Target, Immunity protein 53 from Bacteroidota (possibly a single domain of it): MNQGTEERLKEYSWHDCPVYSFKFDDNFSLDIDYILEWKLEKGNSYKYLIAPASLEFIEVTALKINIETSFVNGFEIDRIEYSNGTWGIYLQEGKIEFKAKDFLQKIRKDPIWKTNQFLSEIERN

Starting nanobody (VHH), 115 residues: QVQLVESGGALVQPGGSLRLSCAASGFIVSSVSMRWYRQAPGKEREWVAGMRAIGGSTSYEDSVKGRFTISRDDARNTVYLQMNSLKPEDTAVYYCNVRLPEEYWGQGTQVTVSS

Co-folded model of the target and the binder:
């Protein structure tokens, strides 16, 4: 079933997802910890269902990366914006802007429940 | 049931210092990204500082770099903003922020920098 890019975007929420790498291959992609679910637990604490994911952008052109930081200790997505083929990935440390035909996110491992919004290196691999 | 309560705002002279506190309940501050925003009269709310869940990495808006420090006390489930070398343009209501998955704000604490 084909859905428009803008409709499929409504199925995703990327805020606070850690970014571990940017990859330039056939596509432009990010390796992230994707938070699939937030669950309020007894005792008023949250836990999070998280999986490692590859977020890929198809047929990327006009790529601009503007990121400035004194330390690199893990980036996190603030938001991803899309309008008529133009994309913006916004971080507190800057932004990545480009044109792309579409996106695709692939979950790499079964999700696990965590009390943190991120995975360890072992859990990611 | 998420709650953020800011405190520590005051009237201070230029060059002075303040430490703001954000007491959190309903989640663990060390497990999420925490943020400070501010809103000056007649202006849009703007991001000031953030602390990442992973690694506790911190980042700052350009105009406060070197003057403000975000930190946390995990035992008290509290986030702080240490503000040094305060300037009149730092006058604003300061807000603590988290997203779970919805966005939550505290009530804010007023900082006024005036001679």
């Amino acid at each position: 079933m084909n859905q428009g890019t803008e409709e499929r975007l409504k199925e995703y929420s990327w805020h606070d997802c850690p970014v571990y790498s940017f990859k330039f291959d056939d596509n432009f992609s990010l390796d992230i910890d994707y938070i699939l679910e937030w669950k309020l637990e007894k005792g008023n604490s949250y836990k999070y269902l998280i999986a490692p994911a590859s977020l890929e952008f198809i047929e990327v052109t006009a790529l601009k990366i503007n990121i400035e930081t004194s330390f690199v200790n893990g980036f996190e997505i603030d938001r991803i914006e899309y309008s008529n083929g133009t994309w913006g990935i916004y971080l507190q440390e800057g932004k990545i802007e480009f044109k792309a035909k579409d996106f695709l996110q692939k979950i790499r491992k079964d999700p696990i429940w965590k009390t943190n919004q991120f995975l360890s290196e072992i859990e990611r691999n | 049931q998420v709650q953020l309560v800011e405190s520590g705002g005051a009237l201070v002279q230029p060059g002075g210092s303040l430490r703001l506190s954000c007491a959190a309940s309903g989640f663990i501050v060390s497990s999420v990204s925490m943020r400070w925003y501010r809103q000056a009269p007649g202006k849009e709310r703007e991001w000031v500082a953030g602390m990442r869940a992973i690694g506790g990495s911190t980042s700052y808006e350009d105009s406060v770099k070197g003057r403000f420090t975000i930190s946390r006390d995990d035992a008290r489930n509290t986030v702080y903003l240490q503000m040094n070398s305060l300037k009149p343009e730092d006058t604003a209501v300061y807000y603590c922020n988290v997203r779970l998955p919805e966005e939550y704000w505290g009530q804010g604490t007023q900082v006024t920098v005036s001679s």

The site spanned target strands and loops, with acidic residues (D16, E76, D78, E93), aromatic residues (Y20, W38, Y46, Y48, F71, F118) and polar ones such as Q92 and Q117. All three CDRs of the starting nanobody touched it, as did framework residues Q1 and W47. Numbering is sequential along each chain and follows no antibody scheme.

All structures and binding effects were model predictions, and experiments might show something different. Each candidate added nanobody substitutions to the incumbent, the best design up to that point.

## Candidate 1: R99K and L100D

These CDR3 substitutions were predicted to be detrimental to binding relative to the starting design. R99 had formed salt bridges with target D16 and D78, while L100 had packed against target Y46. The candidate could not be placed reliably. Lysine may have been unable to reproduce arginine's branched hydrogen bonding, and aspartate would have put a charge against an aromatic surface.

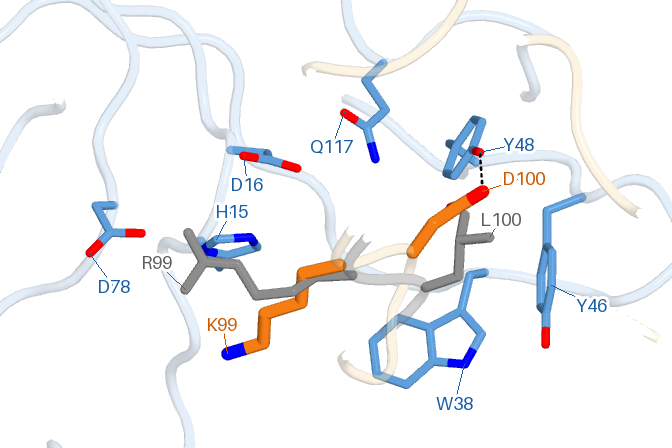
R99K and L100D near target D16, D78 and Y46, with old side chains in gray, new ones in orange and target residues in blue. Each close-up shows one of several predicted models, with close polar atoms joined by dashes; the discussion ignores those that don't recur across predictions.

## Candidate 2: F27Q and S57I

When F27Q and S57I were introduced, predicted binding weakened. F27 in CDR1 had only grazed target N44 and Y46, and S57 in CDR2 had hydrogen-bonded to the backbone of target N73. No dependable binding mode emerged. Isoleucine's bulk beside that loop, or the loss of a phenylalanine that often supports CDR1, could have been responsible.

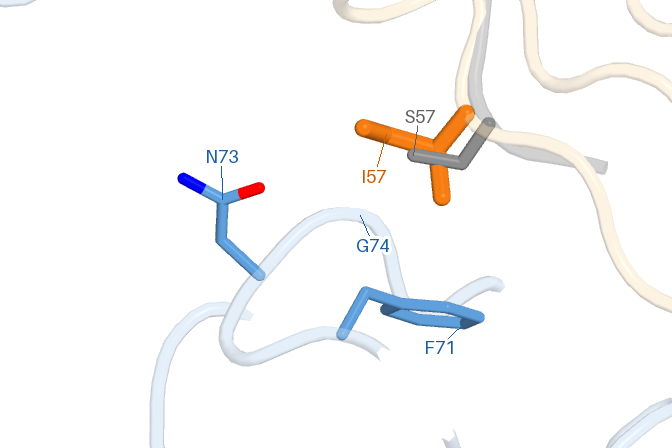
S57I beside target F71, N73 and G74.

## Candidate 3: S31G and R52H

Computed binding strength for the S31G and R52H variant was higher than for the incumbent. Position 31 in CDR1 kept its backbone-to-backbone hydrogen bond with target Q117, which needs no side chain. In CDR2, R52 had packed against target E76 and Q92, hydrogen-bonded to Q92 and formed a salt bridge with E93. H52 extended the packing to target F71 and G74 and hydrogen-bonded to both glutamates, suggesting that a compact polar ring fitted better. Nanobody L100 also gained packing against target W38. Both substitutions were carried forward.

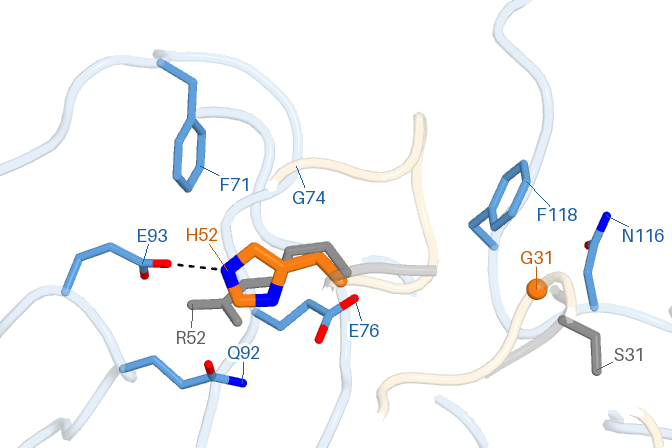
R52H and S31G with target F71, G74, E76, Q92 and E93.

## Candidate 4: V32T and S59R

With V32T and S59R, the modelled complex seemed much more loosely bound. V32 in CDR1 had rested against target Y48 and Q117, and S59 in CDR2 had hydrogen-bonded to target E93. The new arrangement was uncertain. Threonine would have made a nonpolar contact more polar, and arginine, despite complementing the glutamate's charge, may have been too long.

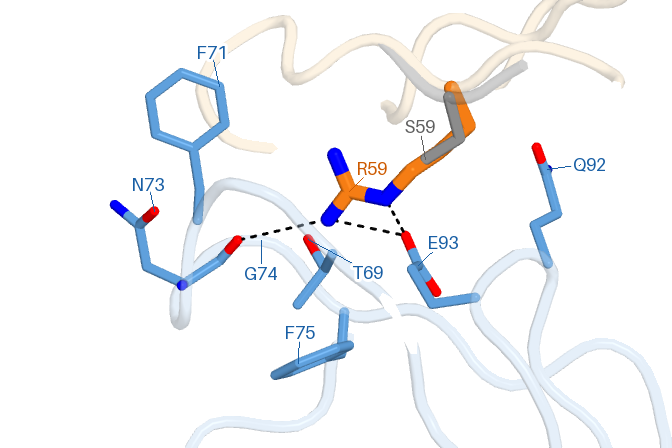
S59R near target F71, Q92 and E93.

## Candidate 5: G31L and L100I

The predicted outcome of G31L and L100I was a large loss of binding. G31 had bonded to target Q117 through its backbone, and L100 had packed among target W38, Y46 and Y48. No reliable complex was obtained. Leucine might have crowded position 31, while isoleucine, which branches closer to the backbone, might have fitted the aromatic cluster poorly.

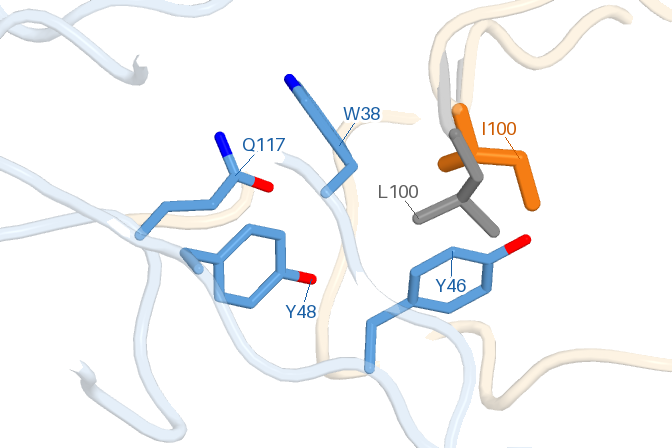
L100I among target W38, Y46 and Y48.

## Candidate 6: G31L and H52M

G31L with H52M was expected to be highly detrimental to binding. The candidate's position on the target was unresolved, but methionine could not have replaced the hydrogen bonds from H52 to target E76 and E93. Leucine again added bulk beside the backbone contact with target Q117.

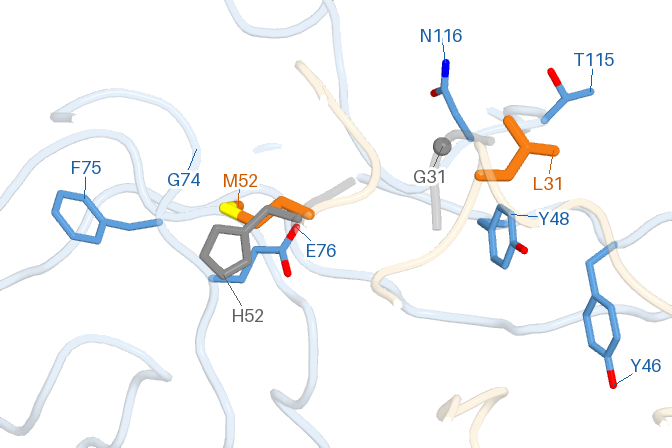
H52M and G31L laid onto the earlier design's pose, with target Y48, G74, E76 and N116.

## Candidate 7: V32Y and T58L

Introducing V32Y and T58L sharply weakened predicted binding and left no trustworthy pose. T58 in CDR2 had only brushed target F71, whereas V32 had packed against target Y48 and Q117. Tyrosine was plausibly too large there. Together with the threonine variant, this hinted at a preference for a small nonpolar residue at position 32.

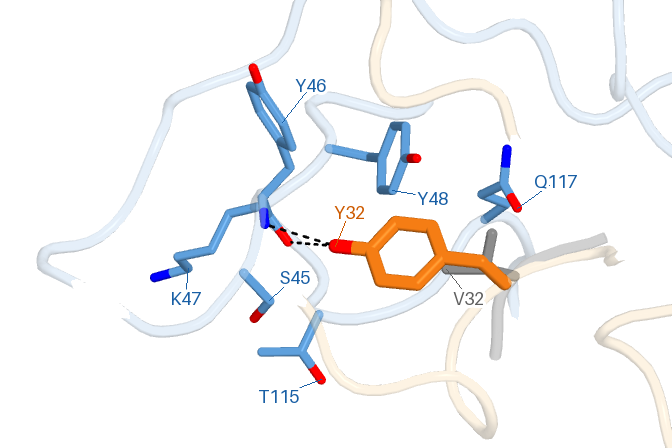
V32Y near target Y46, Y48 and Q117.

## Candidate 8: I54R and P101R

Binding for the I54R and P101R variant was computed to be stronger than for the incumbent. In CDR2, I54 had packed against target G74 and F118. R54 kept those contacts, reached target Y20 and hydrogen-bonded to the backbone of target V19. Arginine's long chain and polar tip apparently suited this mix of rings and exposed backbone. In CDR3, R101 packed against target W38 as proline had.

Nanobody L100 lost its packing on target W38 and moved its backbone hydrogen bond from target Y46 to H15, while nanobody R35 lost a salt bridge with target D78. Both substitutions entered the incumbent.

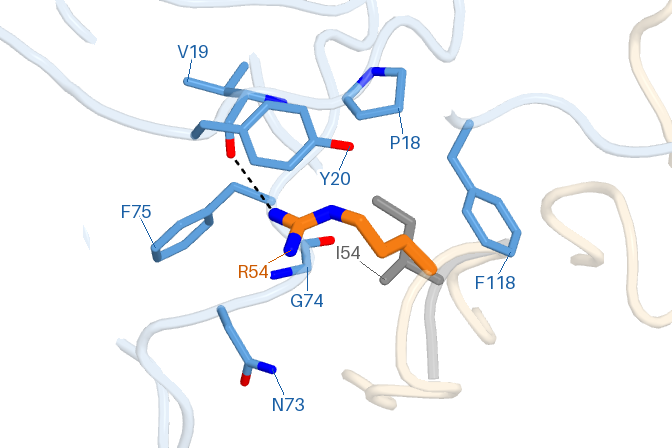
I54R with target V19, Y20, G74 and F118.

## Candidate 9: F27Y and L100V

With F27Y and L100V, the predicted complex was far more loosely bound. Y27 remained as peripheral as F27. V100 still packed against target Y46 and Y48, but its backbone bonded to target W38 instead of H15, and nanobody R54 lost its bond to target V19. The shorter side chain may have shifted the fit, although these modest changes did not fully explain the loss.

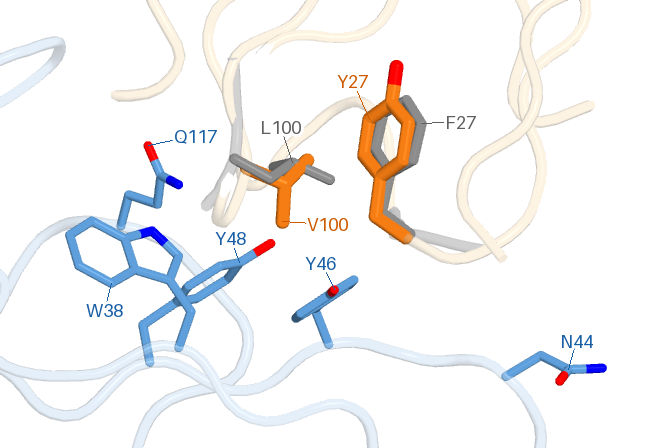
L100V and F27Y near target W38, N44, Y46 and Y48.

## Candidate 10: R54W and L100I

The computed outcome of R54W and L100I was a steep fall in binding, with no well-defined pose. Rigid tryptophan may have been unable to follow R54 past target Y20 and F118 to the V19 backbone. Isoleucine again altered the side chain facing target Y46 and Y48, so either change could have been responsible.

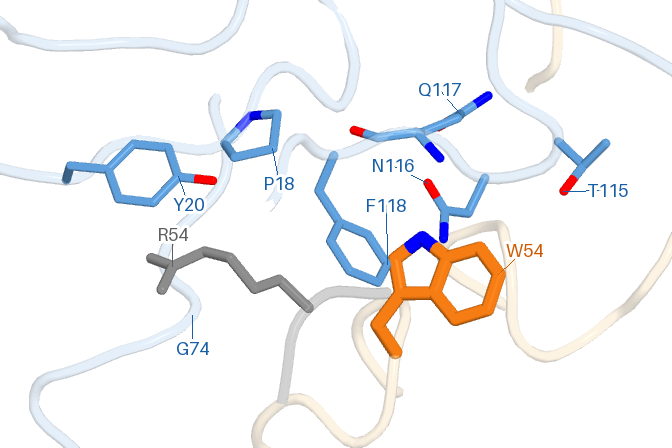
R54W laid onto the earlier design's pose, with target P18, Y20, G74 and F118.

## Candidate 11: G26Q and R35Y

These CDR1 substitutions were predicted to harm binding severely. G26 had lightly touched target L40 and N44 through Y46, and R35 had formed a salt bridge with target D16. The variant could not be positioned with confidence. Tyrosine removed the charge paired with that aspartate, and glutamine may have been too large at position 26.

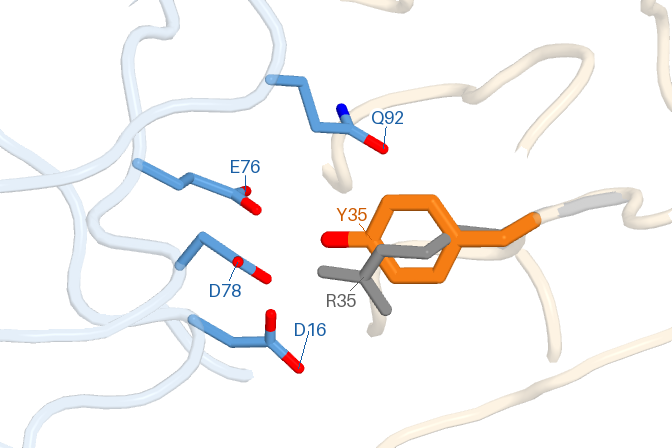
R35Y laid onto the earlier design's pose, with target D16, E76, D78 and Q92.

## Candidate 12: R35G and G50L

When R35G and G50L were introduced, modelled binding was greatly weakened and the binding mode became uncertain. Glycine at position 35 could not pair with target D16, a plausible cause of the loss. G50 in CDR2 had made only faint contact with target Q92, and the effect of leucine there could not be separated.

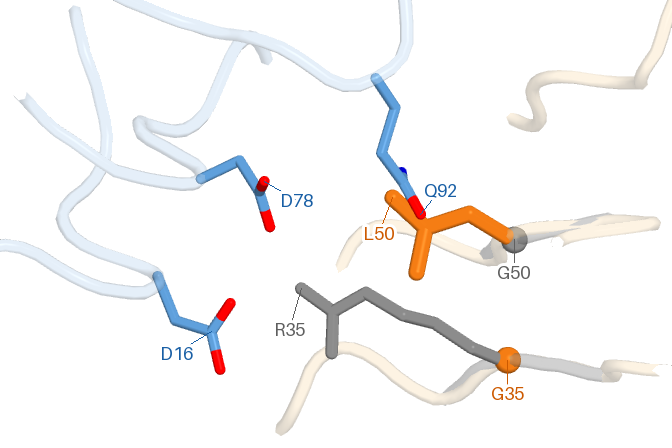
R35G and G50L laid onto the earlier design's pose, with target D16, D78 and Q92.

## Candidate 13: S57G and Y104S

Predicted binding strength for the S57G and Y104S variant was about level with the incumbent. G57 lost the hydrogen bond to target N73 and most of the packing on target F71. In CDR3, S104 gave up a marginal contact with target Y46. Nanobody R35 regained its salt bridge with target D78, so the lost contacts were either dispensable or offset. The incumbent was retained.

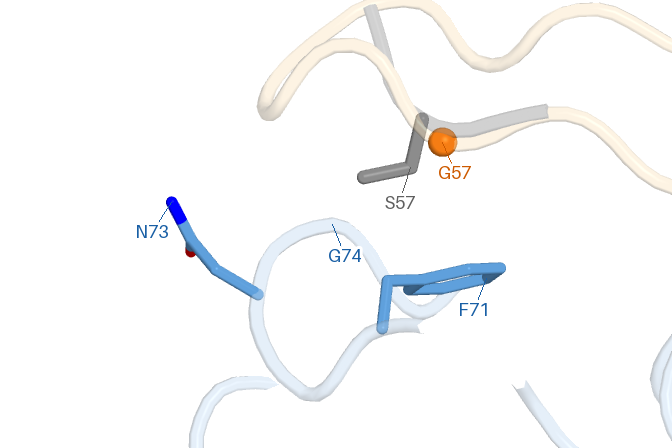
S57G beside target F71, N73 and G74.

## Candidate 14: S33L and L100Y

With S33L and L100Y, the complex was modelled as much less tightly bound, and its geometry was unreliable. S33 in CDR1 had hydrogen-bonded to target E76, which a leucine side chain cannot do. Tyrosine may also have overfilled the space that L100 occupied against target Y46 and Y48.

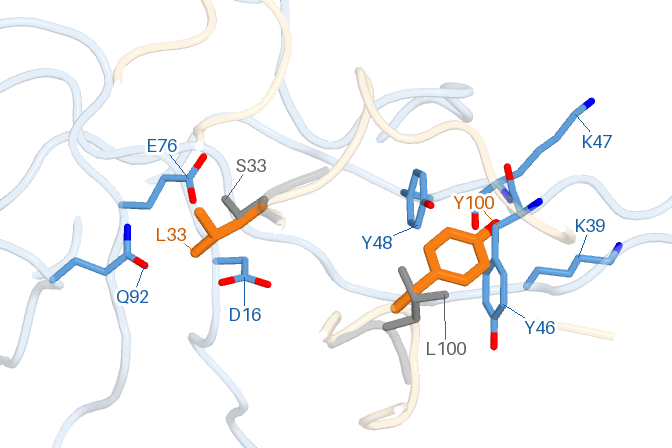
L100Y and S33L laid onto the earlier design's pose, with target Y46, Y48 and E76.

## Candidate 15: R35K and L100I

The expected outcome of R35K and L100I was a major loss of binding. K35 scarcely reached target D16 and formed no salt bridge, suggesting that position 35 needed arginine's reach as well as its charge. I100 packed against target W38 and Y46 but left Y48, and its backbone bond moved from target H15 to W38. Nanobody R99 also lost its bonds to target D78, and Q1 its bond to target N44.

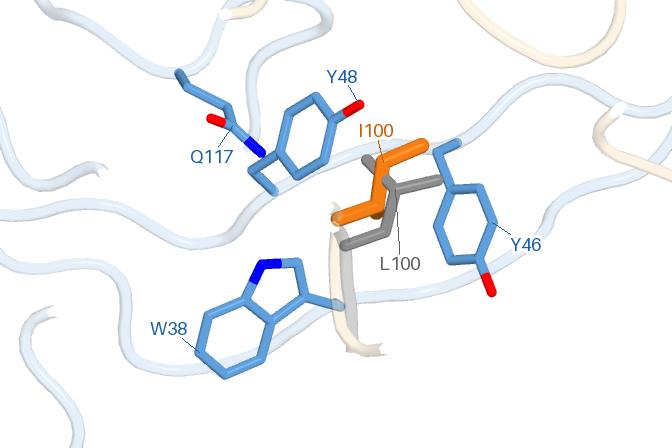
L100I with target W38, Y46 and Y48.

## Candidate 16: G31S and H52R

Restoring these starting residues was predicted to be strongly detrimental to binding. S31 kept the bond to target Q117 and added contacts with target T115 and N116. R52 formed salt bridges with target E76 and E93 and bonded to the G74 backbone, but lacked histidine's packing on target F71 and Q92. Nanobody A53 lost its backbone bond to target E76. Close fit may have mattered more here than added polar contacts.

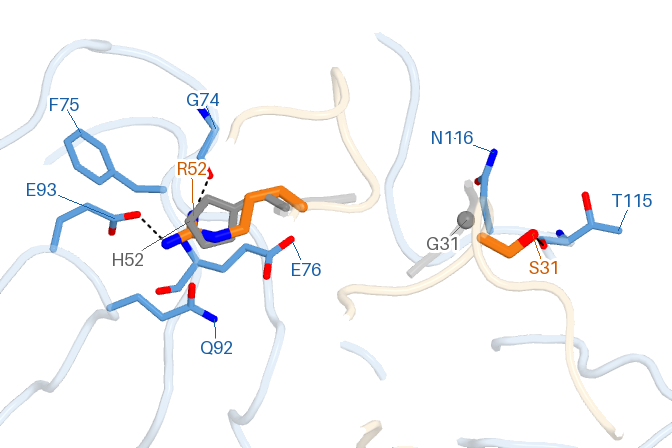
H52R and G31S with target G74, E76, E93, T115 and N116.

## Candidate 17: H52R and R54N

Introducing H52R and R54N weakened computed binding. R52 packed only against target E76 and formed a salt bridge with target E93. N54 touched target F118 but lost V19, Y20 and G74, presumably because it was too short. Nanobody S59 also stopped packing against target E93, leaving CDR2 with a smaller footprint.

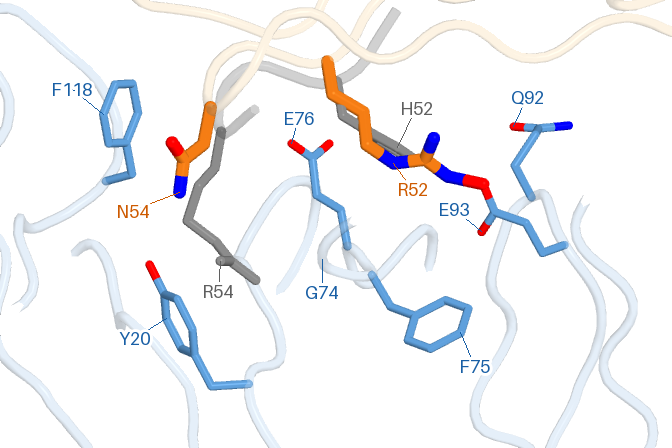
H52R and R54N with target Y20, E76, E93 and F118.

## Candidate 18: R35Q and L100Q

Predicted binding strength for the R35Q and L100Q variant was far below the incumbent's, and no convincing pose was found. Neutral glutamine could not form the salt bridge with target D16. At position 100, it replaced a hydrocarbon side chain with a polar amide, probably a poorer partner for target Y46 and Y48.

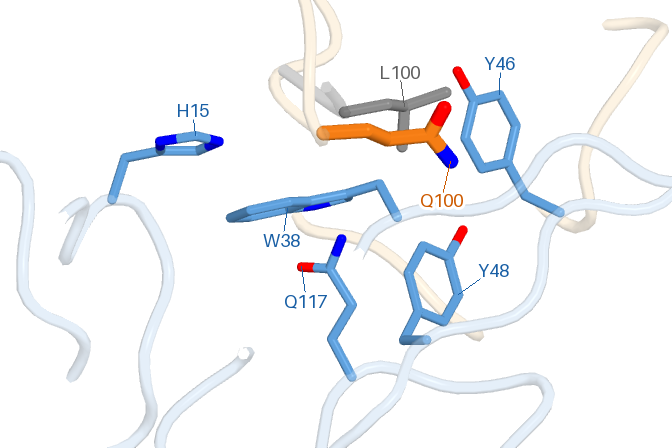
L100Q laid onto the earlier design's pose, with target W38, Y46 and Y48.

## Candidate 19: G26A and G50I

With G26A and G50I, the modelled complex seemed more tightly bound. Both glycines had made only glancing contact. A26 packed against target N44 and formed a backbone-to-backbone hydrogen bond with target Y46, while I50 packed against target Q92. The added carbon plausibly filled gaps, and the earlier losses with G26Q and G50L may have reflected their shapes or the accompanying removal of R35.

Nanobody R35 gained a salt bridge with target E76, and H52 traded packing on target Q92 for a bond to the G74 backbone. A53 and L100 lost their backbone bonds to target E76 and H15, respectively. Both substitutions were kept.

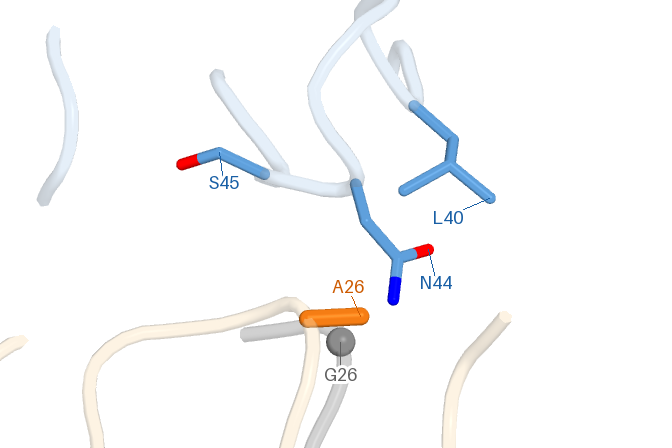
G26A beside target L40, N44 and S45.

## Final design

Candidate 19 was the best overall, with a confidently modelled interface and much stronger predicted binding than the start. It carried G26A, S31G, G50I, R52H, I54R and P101R.

Final nanobody: QVQLVESGGALVQPGGSLRLSCAASAFIVSGVSMRWYRQAPGKEREWVAIMHARGGSTSYEDSVKGRFTISRDDARNTVYLQMNSLKPEDTAVYYCNVRLREEYWGQGTQVTVSS

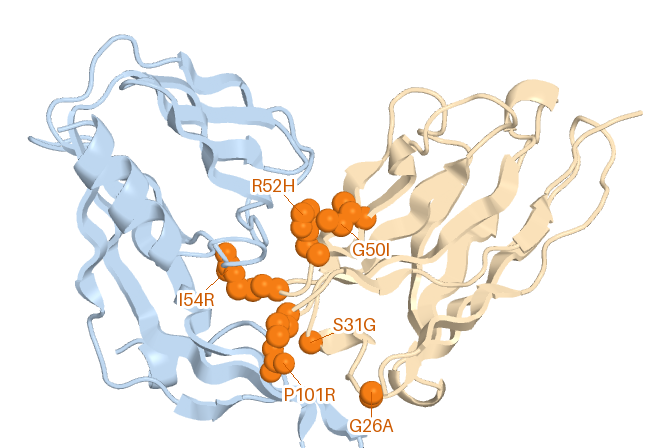
The whole final complex, with the target in pale blue, the nanobody in pale orange and side chains that differ from the start as orange spheres.

## What the target favored

Because substitutions came in pairs, preferences at single positions remained inferences. The predictions favored arginine at nanobody positions 35 and 99, facing target D16, E76 and D78, and leucine at 100 against target Y46 and Y48. Every candidate that altered these residues fared worse, even with lysine for arginine or isoleucine or valine for leucine.

In CDR2, they favored a compact polar histidine at 52, between target F71, E76 and E93, and a long arginine at 54, reaching past target Y20 and F118 to the V19 backbone. Isoleucine at 50 against target Q92 and arginine at 101 against target W38 also belonged to improved designs.

Small residues were preferred elsewhere: alanine at 26, glycine at 31, nonpolar valine at 32, and serine at 33 and 59 for hydrogen bonds to target E76 and E93. Positions 57 and 104 tolerated being trimmed together. The predictions argued against bulk at 31 to 33, reshaping L100, and surrendering either arginine at the acidic patch.